# Substitutions in a nanobody against a bacterial CENP-V/GFA protein

## The starting design

The starting design was a 112-residue nanobody modelled against a bacterial CENP-V/GFA domain-containing protein. Every structure described here, and every gain, loss or tie, was a computational estimate rather than a measurement.

Target sequence: MIGTYDRPALTGGCQCGAIRYEVAGAPHEIYICHCGECRKQSASAFGISVMVRSADVRLVQGKPRRWARGTDSGRTLACFFCVDCGSRVWHGERDRAEEISIKGGSLDEPVDLSDAIHIWTSRKLPGVVIPADARQFPEEPEES

Starting nanobody: EVQLVESGGGLVQAGGSLRLSCVASGILSSTKAQAWYRQPPGNERDWVATILRRKLYYADSVKGRFTVSRDNAKNTLYLQMNSLEPEDTATYYCWDYPRKIWGQGTLVTVSS

Residues are numbered sequentially along each chain, not by an antibody convention.

The nanobody used both its framework and its binding loops, the CDRs. Its framework W47 and CDR2 residues T50 and Y57 gathered around target A26, while its A33, L52 and Y97 lay against target H28. Binder W95 and W102 rested on target R53, and binder Y37 hydrogen-bonded to target R53 and D56. The binder's own R53 formed a salt bridge with target E29, and its K55 formed another with target D112.

Each design was made from the best so far, called the current lead, and compared with it.

## Design 1: L52I and K100S

Together, L52I and K100S made the predicted interaction neither clearly stronger nor weaker. In CDR2, L52 had touched target H28, whereas I52 met target C16 and D84 in a different pose. In CDR3, K100 had rested against target E98, and serine found no lasting partner. Because the whole nanobody moved, the tie said little about either substitution at the original site. The starting design remained the lead.

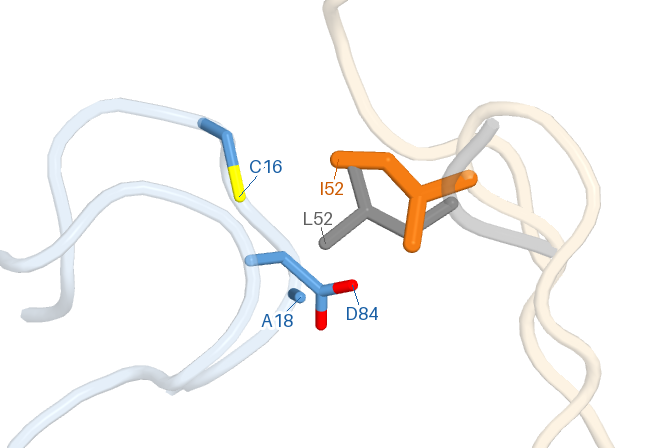
L52I near target C16, A18 and D84, with the old binder laid onto the new pose (old side chain gray, new one orange, target residues blue). Only one of the repeated predictions is pictured each time, with dashes for its possible hydrogen bonds; some don't hold up in repeat predictions, and the text doesn't count them.

## Design 2: Y58R

The Y58R variant outperformed the current lead in predicted binding. Neither side chain at this CDR2 position held a steady target contact, but the pose shifted and the backbone of binder S61 lost its hydrogen bond to target D6. A positive charge near that aspartate may have helped, although the contacts did not explain the gain. Y58R was carried forward.

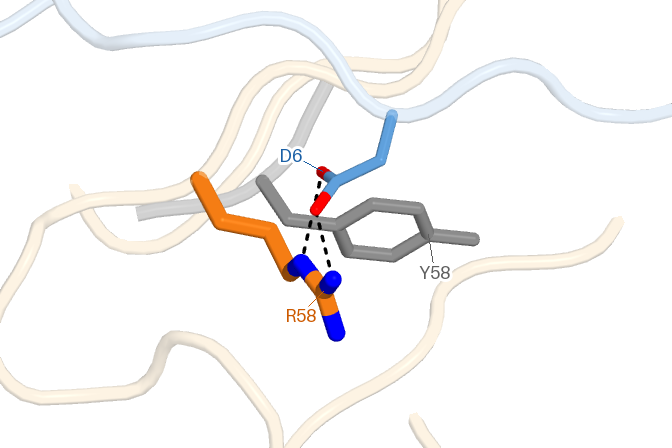
Y58R beside target D6.

## Design 3: L52Y and Y57S

With L52Y and Y57S, the complex was predicted to form far less readily. In the lead, these CDR2 residues covered adjoining parts of the target, L52 at H28 and Y57 at A26 and P27. The variant enlarged one side chain and shrank the other, and it could not be placed reliably. This design alone could not divide the blame, and both substitutions were dropped.

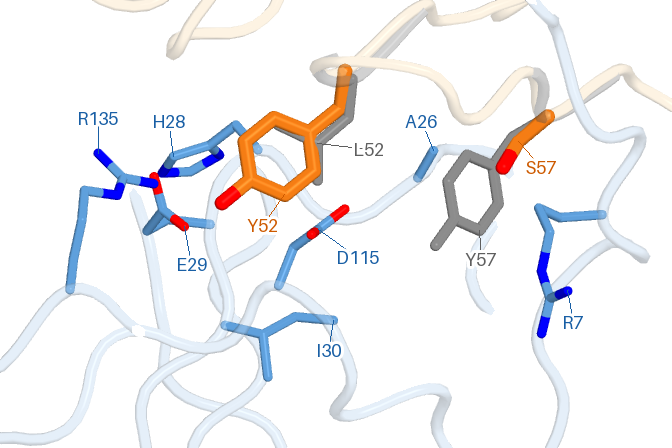
L52Y and Y57S laid onto the earlier pose, with target residues including R7, A26, H28 and E29.

## Design 4: Y57S

On its own, Y57S severely compromised predicted affinity. The tyrosine ring had offered a broad surface to the small, nonpolar side chains of target A26 and P27. Serine probably left them uncovered, and no dependable pose emerged. Y57S was thus enough to cause a large loss without L52Y, whose own effect stayed unknown. The lead was unchanged.

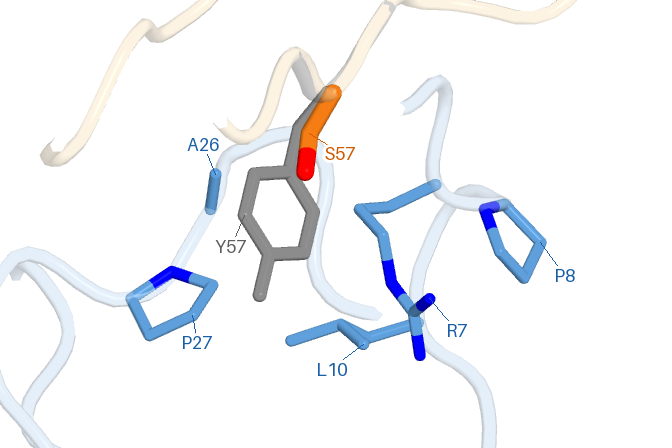
Y57S laid onto the earlier pose, facing target R7, P8, L10, A26 and P27.

## Design 5: R54P and Y57N

Relative to the current lead, R54P with Y57N made the modelled interaction much weaker. Binder R54 had no steady target partner, whereas replacing Y57 again took the ring away from target A26 and P27. The variant had no convincing placement. Ring loss was a plausible cause, but proline could also have distorted the CDR2 backbone. Neither substitution was kept.

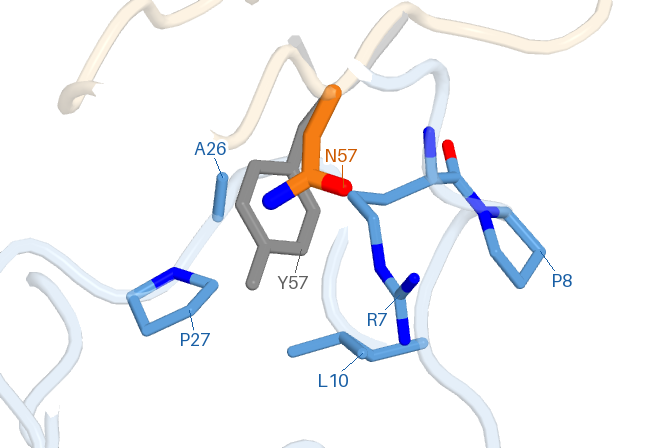
Y57N superimposed on the earlier pose, near target R7, P8, L10, A26 and P27.

## Design 6: P98A

The P98A variant underperformed the current lead in computed binding. Neither proline nor alanine at this CDR3 position steadily touched the target, yet binder Y37 lost its hydrogen bond to target R53. Proline restricts the backbone, so its removal may have altered the loop and disturbed the interface indirectly. The lead kept P98 at this step.

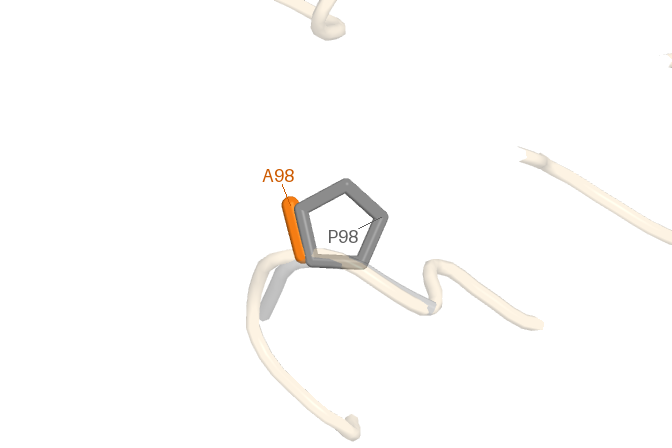
P98A, with no target residue close enough to be drawn.

## Design 7: T50R

Upon T50R, the complex was expected to form much less readily. The compact threonine in CDR2 had sat against target A26, and with arginine no reliable pose was found. A long, charged side chain probably had neither room nor a suitable partner on this largely nonpolar patch. T50 was retained.

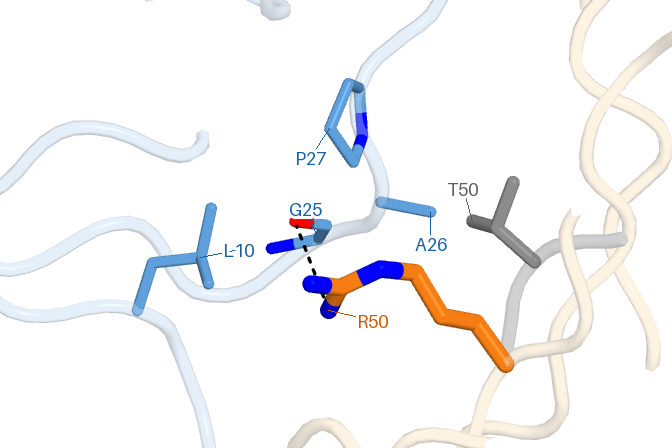
T50R with target L10, G25, A26 and P27.

## Design 8: Y57R

The Y57R substitution sharply reduced predicted affinity. Tyrosine had covered target A26 and P27, whereas arginine formed a salt bridge with target D84 in a different pose. The new ion pair apparently could not repay the loss of the original fit, a reminder that an attractive contact need not mean a better interface. The lead stood.

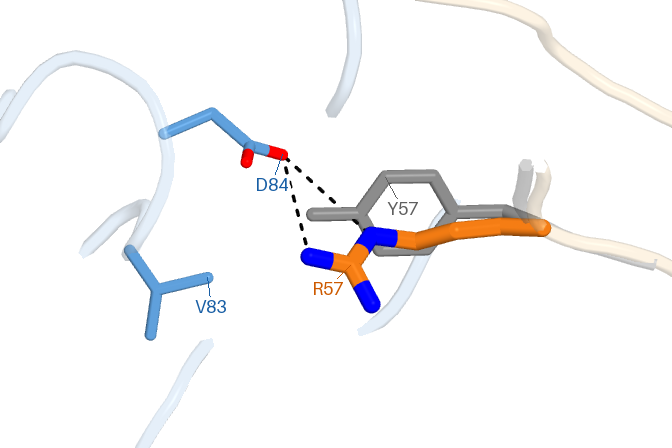
Y57R near target V83 and D84, with the old binder laid onto the new pose.

## Design 9: L52R

L52R made the computed interaction far weaker than the current lead's. Leucine had supplied a nonpolar surface for the ring of target H28, and the arginine variant settled into no trustworthy arrangement. Added length and the cost of partly burying a charge were likely reasons, even with acidic target E29 nearby. Leucine stayed.

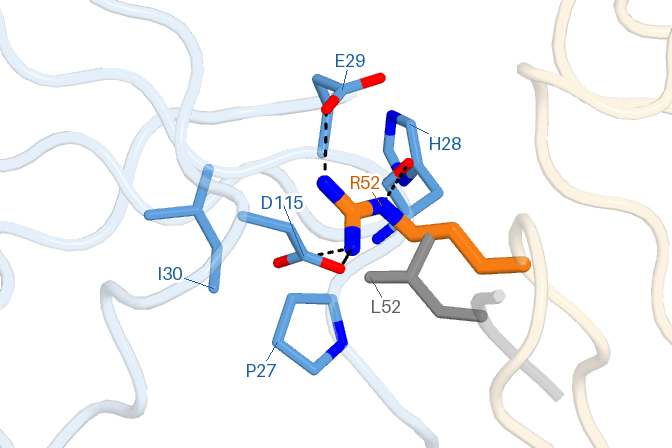
L52R among target P27, H28, E29, I30 and D115.

## Design 10: K55N

The K55N variant surpassed the current lead in predicted binding. In that lead, this CDR2 lysine formed salt bridges with target D112 and D115. Asparagine instead hydrogen-bonded to target D112 and R7 and lay against the latter. A neutral amide can both donate and accept hydrogen bonds, which may have suited a site between opposite charges.

Elsewhere, binder K32 took over the salt bridge to target E29 from binder R53, which also lost its hydrogen bond to the backbone of target D115. K55N joined Y58R in the lead.

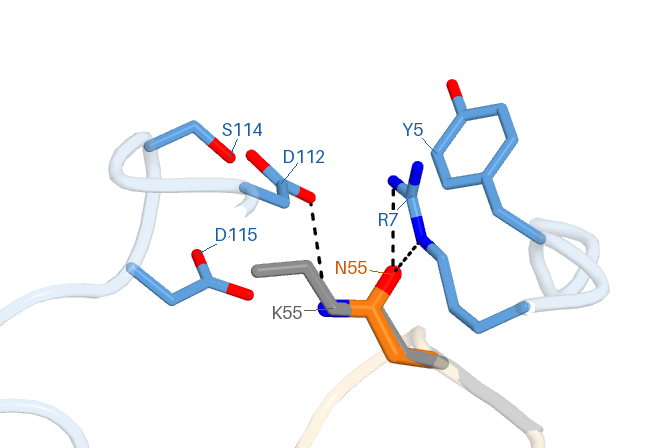
K55N with target Y5, R7, D112, S114 and D115.

## Design 11: T31E and Q34H

With T31E and Q34H in CDR1, the complex was predicted to form more readily. Binder position 31 only grazed target E29 and R135 before and after, and position 34 had no steady contact in either form. However, binder R53 regained its bonds to target E29 and the D115 backbone, while binder K32 left both E29 and an unfavorable spot near positively charged target R135.

The added glutamate may have improved the local charge balance, but neither substitution was tested alone. Both were carried forward.

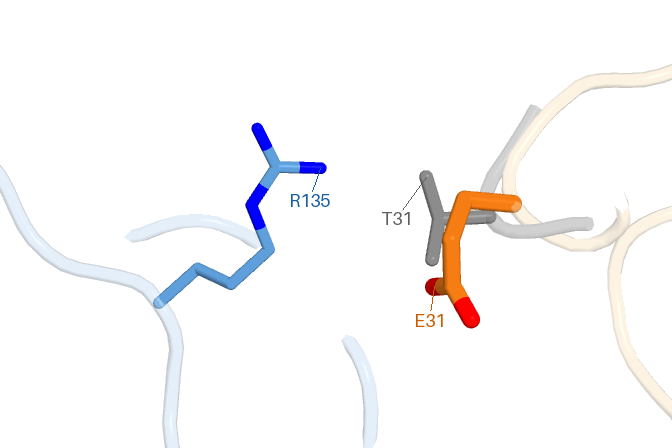
T31E beside target R135.

## Design 12: A33W and R53K

The A33W and R53K pair greatly compromised modelled affinity. In CDR1, A33 had fitted against target H28, while in CDR2, R53 had bonded to target E29 and the D115 backbone. No credible pose remained. Tryptophan may have been too bulky, or lysine may have failed to reproduce arginine's hydrogen-bonding geometry. The effects could not be separated, and neither substitution was kept.

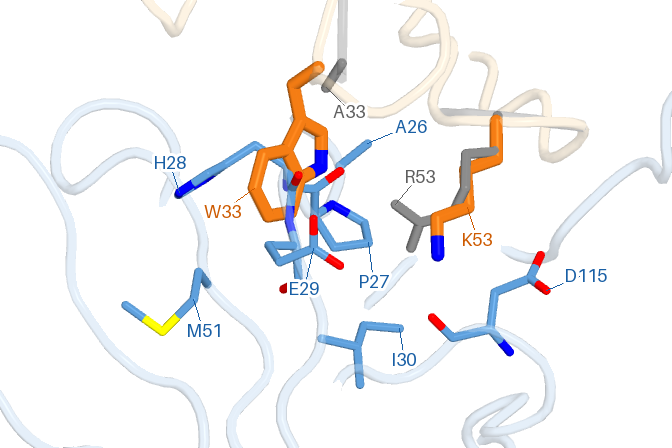
A33W and R53K laid onto the earlier pose, with target residues including H28, E29, M51 and D115.

## Design 13: Y97R

Compared with the current lead, Y97R weakened the predicted interaction. The CDR3 tyrosine had lain against target H28 and R53. Arginine kept the H28 contact and added a salt bridge to target E99, but no longer touched target R53. Binder L52 and W95 also gained contacts, with target P27 and H28 respectively. An aromatic ring was probably a better neighbor for the target's arginine than another positive charge, and Y97 stayed.

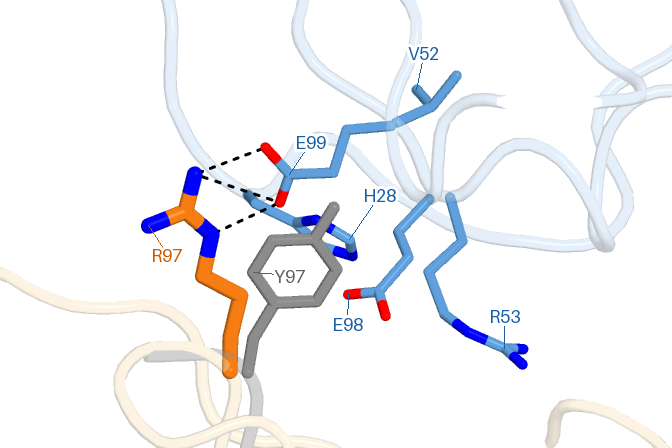
Y97R with target H28, V52, R53, E98 and E99.

## Design 14: P98A

Made on a lead that now included K55N, T31E and Q34H, the P98A variant outperformed that lead in predicted binding. Position 98 again had no steady target partner, and binder R54 lost a contact with target I2, so the contacts did not explain the gain. The reversal from design 6 suggested that the effect depended on the surrounding sequence. This time P98A was kept.

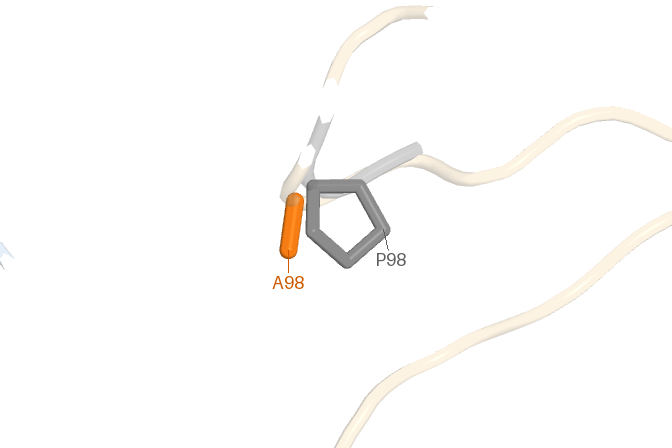
P98A, with no target residue within drawing distance.

## Design 15: Y57L

Upon Y57L, the complex was computed to form far less readily. Tyrosine had spanned target R7, A26 and P27, and the leucine variant could not be positioned with confidence. Nonpolar character alone seemed insufficient, since branched leucine lacks tyrosine's reach and flat face. The substitution was discarded.

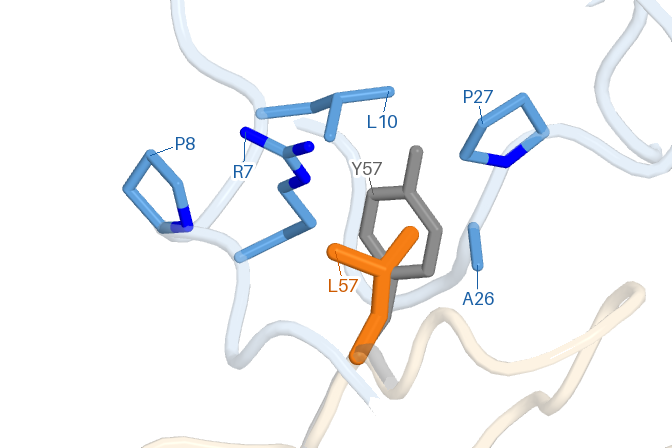
Y57L laid onto the earlier pose, beside target R7, P8, L10, A26 and P27.

## The final design

Design 14 was the best overall, carrying T31E, Q34H, K55N, Y58R and P98A. Its predicted binding was far better than the starting design's, and its interface was modelled with confidence.

Final nanobody: EVQLVESGGGLVQAGGSLRLSCVASGILSSEKAHAWYRQPPGNERDWVATILRRNLYRADSVKGRFTVSRDNAKNTLYLQMNSLEPEDTATYYCWDYARKIWGQGTLVTVSS

The contacts around target A26, H28 and R53 largely persisted, while CDR2 now also gripped the target's N-terminal segment. Binder R54 paired backbone to backbone with target Y5, and binder L56 did so with target Y5 and R7. Binder R58, which had no steady partner when introduced, formed a salt bridge with target D6.

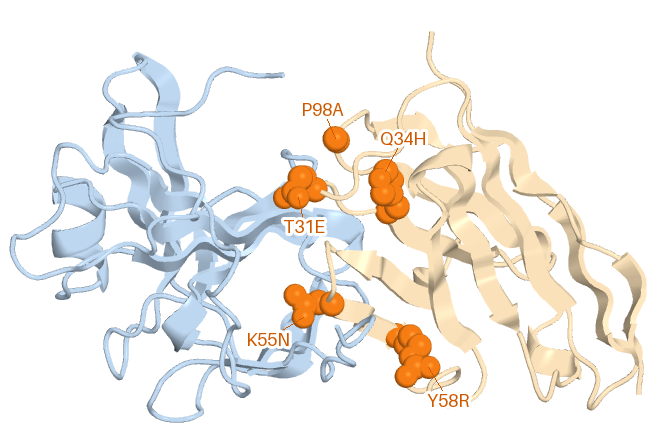
The final complex, with the target pale blue, the binder pale orange and side chains that differ from the start as orange spheres.

## What this target wants from a binder

The predictions most clearly favored tyrosine at binder position 57, over target R7, A26 and P27. Every design replacing it fared far worse, although no other aromatic residue was tried. They also favored compact T50 against target A26, and nonpolar L52 and aromatic Y97 against target H28. Small A33 and the arginine at binder position 53, paired with target E29, seemed worth preserving, though they were changed only together. Binder Y37, W47, W95 and W102 supported the interface but were never varied.

At the polar edge, the predictions favored a neutral amide at binder position 55 near target R7 and arginine at 58 near target D6. Binder E31 and H34 were favored as a pair, and A98 only in the later background. The models disfavored arginine at binder positions 50, 52, 57 and 97, even where it formed a new salt bridge. Overall, they favored keeping the closely fitted center intact and adjusting charge and hydrogen bonding around it.